# A nanobody at the edge of a fibronectin type-III domain

We begin with a nanobody that lays its CDR3 loop along a strand of its target, a fibronectin type-III domain-containing protein from a viral metagenome.

Starting design: QVQLVESGGSLVQPGGSLRLSCAASGRTSRIFLVGWFRQAPGKEREFVAAILWSSGGTNYADSAKGRFTLSRDNTKNTVYLQMNSLKPDDTAVYYCAALDIYGKGTKKREYSYWGQGTQVTVSS

Target, possibly one domain of the full protein: MGPIYTGPRIATWDAVAGATGYRVYWRTPGTHEWVDAQRVQTTGTTVDLSAVVPQGSWEICATAIDAVSESGPSNVVPWQYAVITKPVNARVQ

Folding the sequences together gives this model.
């Protein structure tokens, strides 16, 4: 699995030859294992993290999969769910 | 929660054909991929073929290529495994399994839901 890149909302990566799909994992920072990390699967090369990952601060990685196997993880990227403060009622930038 | 029910297993002669079905019910929008596996007596369960739920893209084990065809009816929650040119070595219990879009952990080849299996016997 090659590197994963994150913006404020989207994770993206380059396609892996022979992959049927990909997994994106999120874990609590400071944990060193992915064994209990939650994940989502996709056939594409991007994931809308804000649509699938709960509020909080996370560490993110990705793997490539086929029907029977899973690659080693990508690099680990810290990522924080961007929460817009409820207006009281000022504009947020 | 997804339920899977296999059907269509029977006794056939070598060179014969058989069509297996895997009917999915429940939260079928959670299905990423459906796979067929088989297990012969005294052997480990092995991969046969898989189909992507949304696109219909297929992948086959070497033992199945050219003989087996996996398909999905877009109007039904059912996957079909057409098995042709059957050999005694194809004798096994065949299981369908589904991989959930969501899950936990990095366990290799862990499918989320399994059917109870259907027996295929190819007698020499």
């Amino acid at each position: 699995m090659g590197p994963i890149y994150t913006g404020p909302r989207i994770a993206t990566w380059d396609a892996v030859a022979g992959a049927t799909g990909y997994r994106v994992y999120w874990r609590t920072p400071g944990t060193h294992e992915w064994v209990d990390a939650q994940r989502v699967q996709t056939t594409g090369t991007t994931v809308d993290l804000s649509a699938v990952v709960p509020q909080g601060s996370w560490e993110i990685c990705a793997t490539a999969i086929d029907a029977v196997s899973e690659s080693g993880p990508s690099n680990v990227v810290p990522w924080q769910y961007a929460v817009i403060t409820k207006p009281v009622n000022a504009r947020v930038q | 929660q997804v339920q899977l029910v296999e059907s269509g297993g029977s006794l056939v002669q070598p060179g014969g054909s058989l069509r297996l079905s895997c009917a999915a019910s429940g939260r079928t929008s959670r299905i990423f991929l459906v796979g067929w596996f088989r297990q012969a007596p005294g052997k480990e369960r092995e991969f046969v073929a898989a189909i992507l739920w949304s696109s219909g893209g297929t992948n086959y084990a070497d033992s199945a290529k050219g003989r087996f065809t996996l398909s999905r009816d877009n109007t039904k929650n059912t996957v079909y495994l057409q098995m042709n040119s059957l050999k005694p070595d194809d004798t096994a219990v065949y299981y369908c399994a589904a991989l959930d879009i969501y899950g936990k952990g990095t366990k290799k080849r862990e499918y989320s839901y399994w059917g109870q299996g259907t027996q295929v016997t190819v007698s020499s």

Numbering is sequential along each chain, with no antibody scheme, and residues are the binder's unless marked as the target's. Backbone hydrogen bonds tie the stretch from D100 to G105 to target A37, R39 and Q41. Nearby, F32 and L52 cover a threonine-rich patch, while F47 and Y111 meet the target loop around A67.

Every structure and outcome here comes from computation, with no assay behind it. Each step mutates the parent sequence, meaning the best design so far.

## 1. L33→I + K104→R

L33 in CDR1 grazes target A67, and K104 in CDR3 rests against target Q38. The pair is predicted to bind far worse. The variant cannot be placed reliably on the target, so contacts cannot explain why such conservative mutations cost so much.

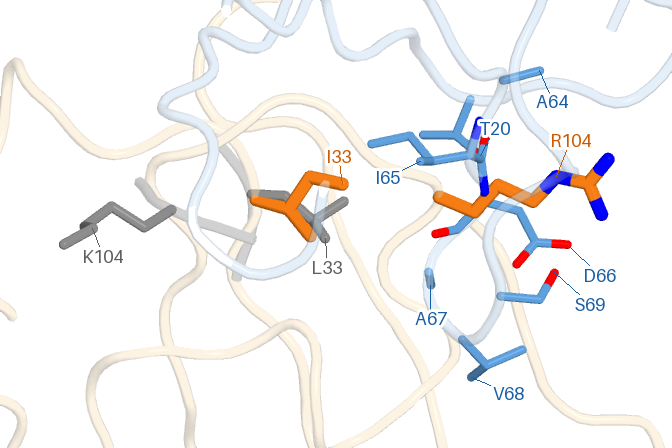
L33→I and K104→R laid onto the parent's pose, with old side chains gray, new ones orange and target residues, including T20 and A67, blue. Here and below, any dashes link polar atoms that lie close in one sampled model; the text follows the consensus of the predictions, so the two can differ.

## 2. L52→V + I101→V

L52 in CDR2 covers target T20 and T43, while I101 pairs its backbone with that of target Q41. Shortening both is expected to hurt. The pose becomes uncertain, though valine at 52 may simply fall short of the threonines.

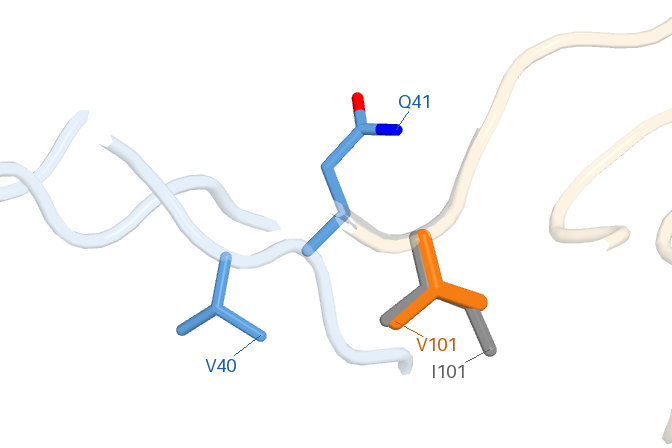
I101→V beside target V40 and Q41.

## 3. A50→K + L52→M

Both positions lie in CDR2, with A50 just reaching target A67 and L52 against target T20 and T43. These mutations are predicted to weaken binding greatly, and no dependable pose emerges. A long, charged lysine may not fit where a methyl group sat.

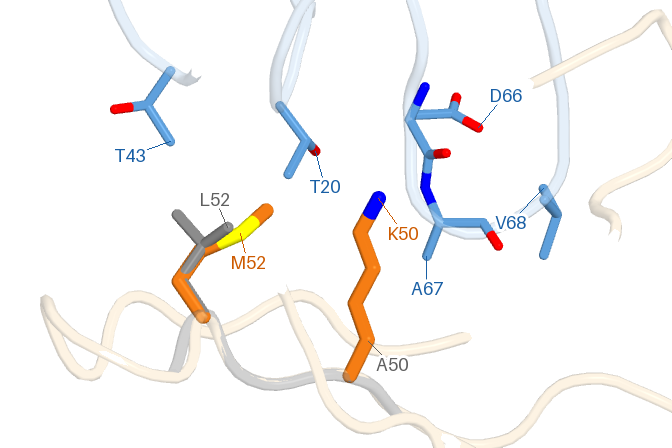
A50→K and L52→M laid onto the parent's pose, near target T20, T43 and A67.

## 4. D100→E + Y111→F

In CDR3, D100 makes backbone hydrogen bonds with target R39 and Q41, and Y111 hydrogen-bonds to the backbone of target A67. The result is predicted to be deleterious. The new contacts are uncertain, but phenylalanine lacks tyrosine's hydroxyl, which could account for some of the loss.

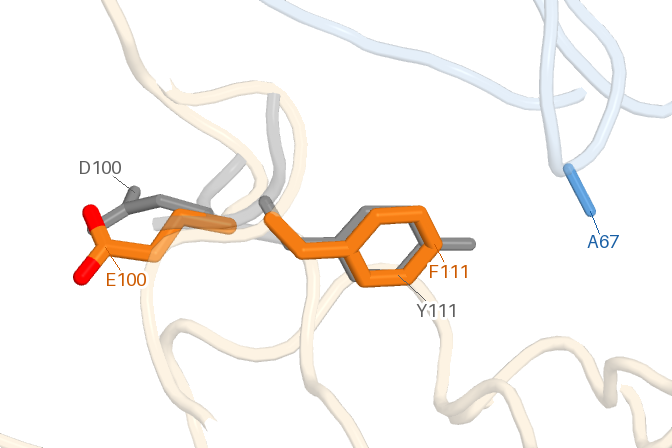
D100→E and Y111→F with target A67.

## 5. Y102→N + T106→G

Y102 leans on target V40, and T106 on target Y25 and W34. We get a design predicted to bind much worse, with no settled placement. Both mutations remove packing surface, and glycine may also loosen CDR3.

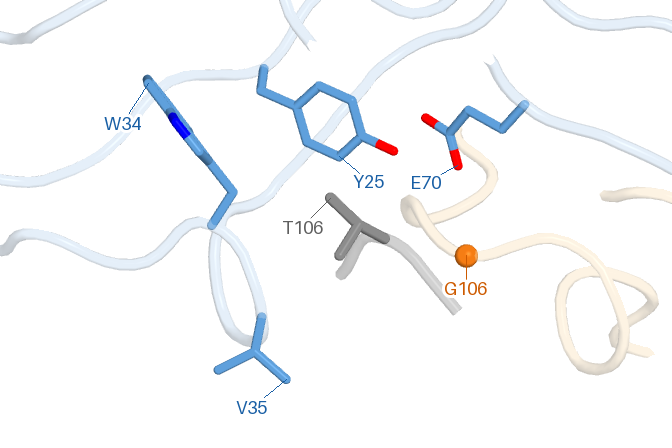
T106→G laid onto the parent's pose, near target Y25 and W34.

## 6. I101→L + G103→L

I101 and G103 pair backbone to backbone with target Q41 and R39, respectively. The two leucines are expected to hurt badly. Without a trustworthy pose, we can only suspect that a bulky side chain at 103 disrupts the close strand pairing.

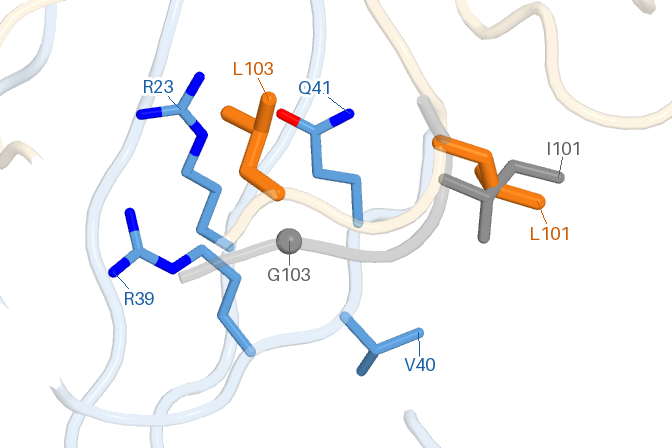
I101→L and G103→L near target R39, V40 and Q41.

## 7. L99→N + D100→W

L99 lies against target Q41, beside the backbone hydrogen bonds that D100 makes with target R39 and Q41. Binding is predicted to weaken sharply, and the arrangement is unresolved. Asparagine gives up hydrophobic surface, while tryptophan may crowd the start of the paired stretch.

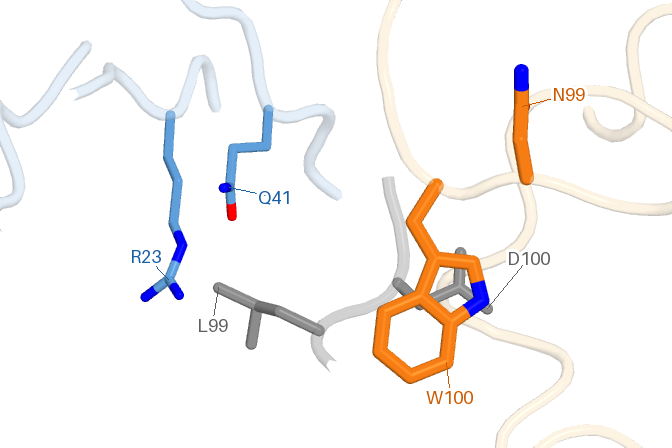
L99→N and D100→W near target R23 and Q41.

## 8. F32→M + L52→Q

F32 in CDR1 spans target Q41, T42 and T43, next to L52 on target T20 and T43. This step is predicted to be strongly deleterious. It yields no reliable pose, but the threonine methyl groups plausibly suit a ring and a leucine better than these flexible replacements.

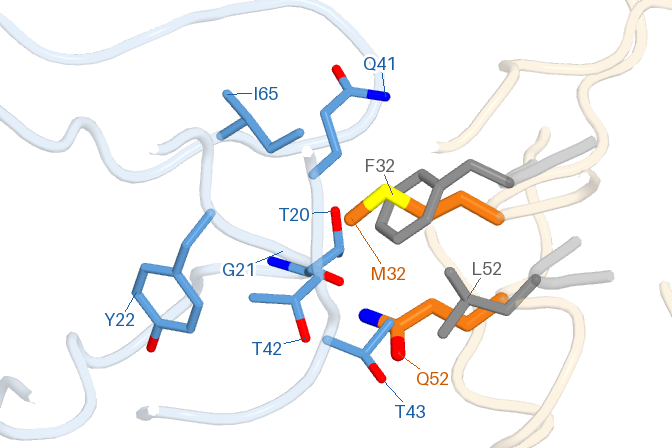
F32→M and L52→Q near target T20, Q41, T42 and T43.

## 9. K108→R + S112→D

Neither of these CDR3 residues holds a steady contact with the target. The variant is predicted to bind far better, and both mutations enter the parent sequence.

D112 forms a salt bridge with target R39, while R108 still has no lasting partner. Elsewhere, I101 gains a backbone hydrogen bond to target R39, K107 meets target V35, and R109 sits close to the like-charged target R23. G105 loses its bond to target Y25, and T106 leaves target Y25 and W34. The salt bridge is an appealing explanation, although the two mutations are not tested apart.

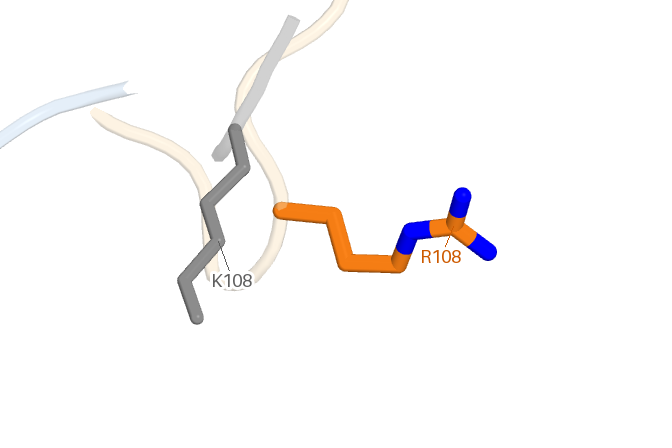
K108→R, with no target residue close enough to be drawn.

## 10. Y102→S + G105→A

In the new parent, Y102 covers target V40 and V52 and makes a backbone hydrogen bond to target R39. G105 pairs with the backbone of target A37. Together the mutations are expected to hurt greatly.

Both bonds survive, and A105 even reaches target Y25. However, S102 loses the valines, K107 leaves target V35, and R109 leaves target R23. Backbone pairing alone seems insufficient without the packing around it.

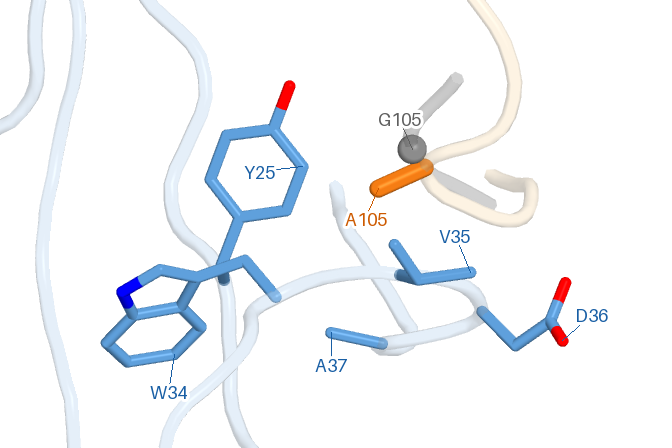
G105→A near target Y25, W34 and A37.

## 11. S55→G + K104→R

S55 in CDR2 has no stable target contact, while K104 lies against target A37 and Q38. This variant is predicted to bind worse.

G55 stays unengaged. R104 touches target D36 and Q38 and hydrogen-bonds to the backbone of the former, but K107 and R109 again lose target V35 and R23. The added bond may come at the expense of the loop's overall fit.

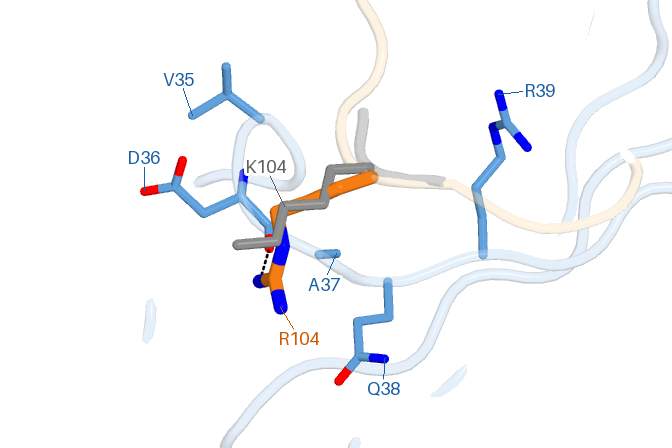
K104→R near target D36, A37 and Q38.

## 12. L33→P + L99→V

L33 now sits against target A67, and L99 only brushes target R23 and Q41. The predicted effect is strongly deleterious, leaving no credible pose. Proline restricts the backbone and removes its amide hydrogen, so CDR1 may be distorted.

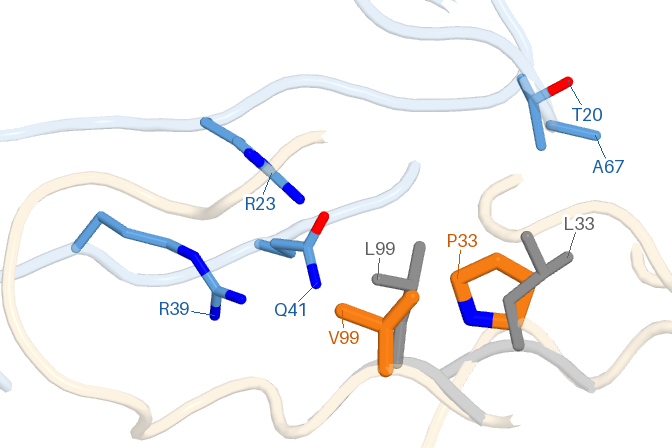
L33→P and L99→V laid onto the parent's pose, near target R23, Q41 and A67.

## 13. L33→Y + L52→S

L33 contacts target A67, and L52 bridges target T20 and T43. The combination is predicted to bind far worse.

Y33 hydrogen-bonds to target T20 and presses against target D66 and A67. F32 and L99 also gain packing, but S52 scarcely reaches target T43, and R109 stops packing against target R23. Uncovering the threonines may outweigh the gains.

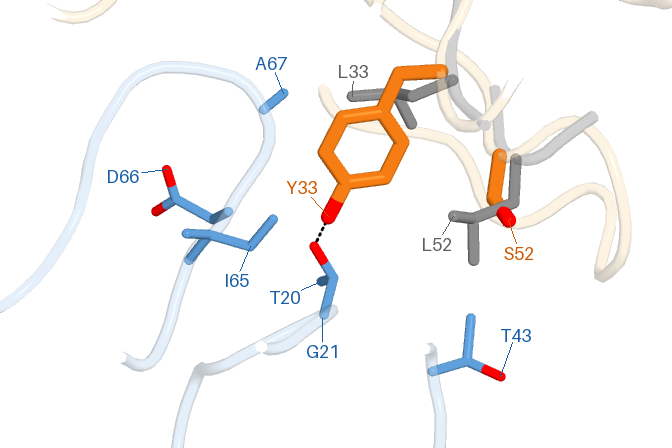
L33→Y and L52→S near target T20, T43, D66 and A67.

## 14. I101→L + R109→W

I101 makes backbone hydrogen bonds with target R39 and Q41. R109 lies against target I65, S69 and the positive R23, and bonds to the target backbone at D66 and A67. The pair is predicted to strengthen binding, and both mutations are carried forward.

L101 keeps the same bonds. W109 spreads across target R23, I65 and A67 through E70, retaining the bond to A67. A broad, neutral ring plausibly relieves charge repulsion while covering more of the loop, though leucine may contribute too.

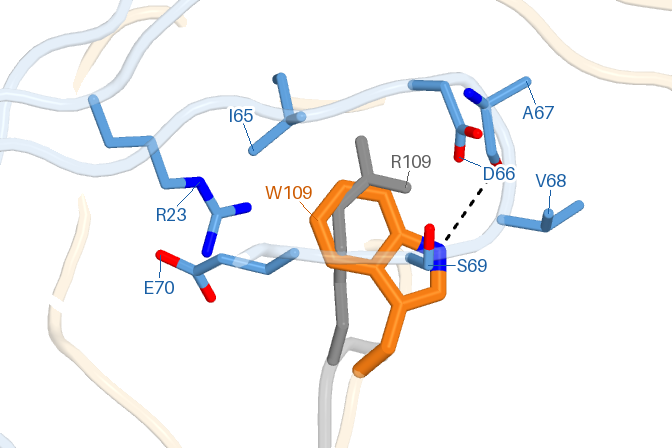
R109→W among target R23 and I65 through E70.

## 15. Y102→N + K104→R

Y102 covers target V40 and V52 and bonds to target R39, while K104 now rests on target D36. These mutations are predicted to weaken binding severely.

R104 and W109 gain bonds to the target backbone, but N102 merely skims target R39 and V40. L101 and G105 lose their bonds to target R39 and D36, respectively. The tyrosine may help hold this whole stretch in place.

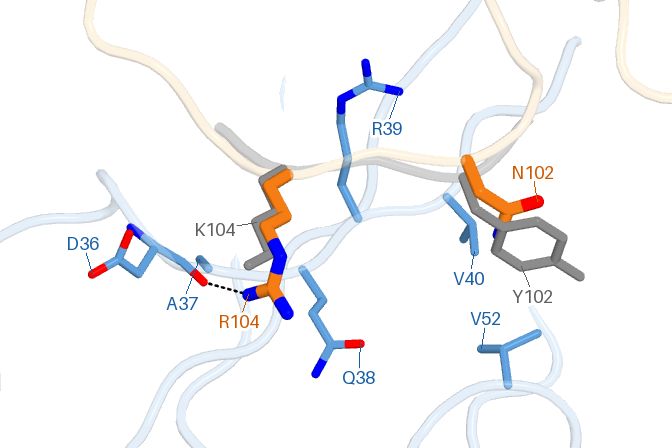
Y102→N and K104→R near target D36, R39, V40 and V52.

## 16. K104→E + Y111→D

K104 lies against target D36, and Y111 both touches target A67 and bonds to its backbone. This step is expected to hurt a great deal, and the pose is left undetermined. Glutamate may repel target D36, while aspartate probably lacks the tyrosine's reach.

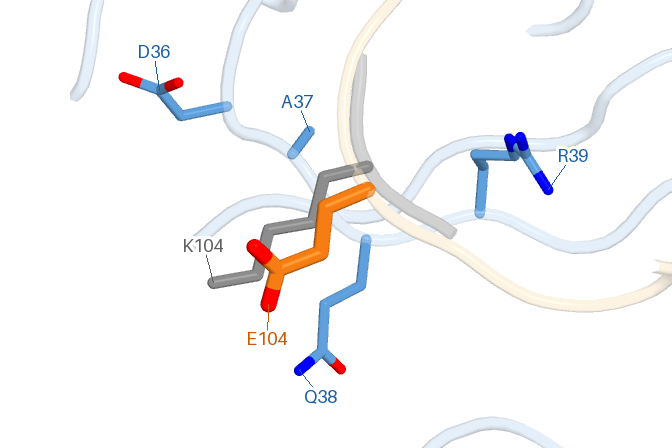
K104→E near target D36 through R39.

## What the predictions favor

The best design carries I101→L + K108→R + R109→W + S112→D. It has a confidently modelled interface and is predicted to bind far better than the start.

Final design: QVQLVESGGSLVQPGGSLRLSCAASGRTSRIFLVGWFRQAPGKEREFVAAILWSSGGTNYADSAKGRFTLSRDNTKNTVYLQMNSLKPDDTAVYYCAALDLYGKGTKRWEYDYWGQGTQVTVSS

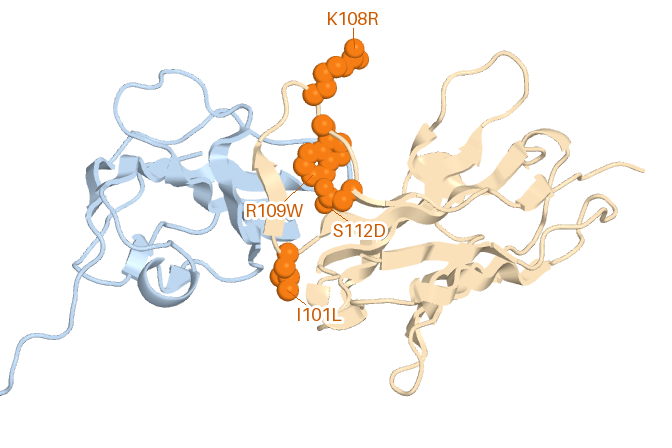
The whole final complex, with the target pale blue, the binder pale orange and side chains that differ from the start as orange spheres.

So what does this target want? Every step changes two residues, so preferences at single positions remain inferences.

First, the predictions favor a CDR3 whose backbone, from 100 to 105, runs along target D36 to Q41. That goes with aspartate at 100, leucine or isoleucine at 101, glycines at 103 and 105, and an aromatic ring at 102 over target V40 and V52.

Second, they favor suitable partners for the target's arginines: an acid at 112 for target R39, and a large neutral ring at 109 beside target R23.

Third, they favor hydrophobic cover on the flanks, with F32 and L52 on the threonine patch, and L33, F47 and the hydrogen-bonding Y111 around target A67.

They argue against small polar residues at 52 or 102, added bulk at 50, 100 or 103, proline at 33, and replacing K104 with arginine or glutamate. A new hydrogen bond is not expected to help when the surrounding packing is lost.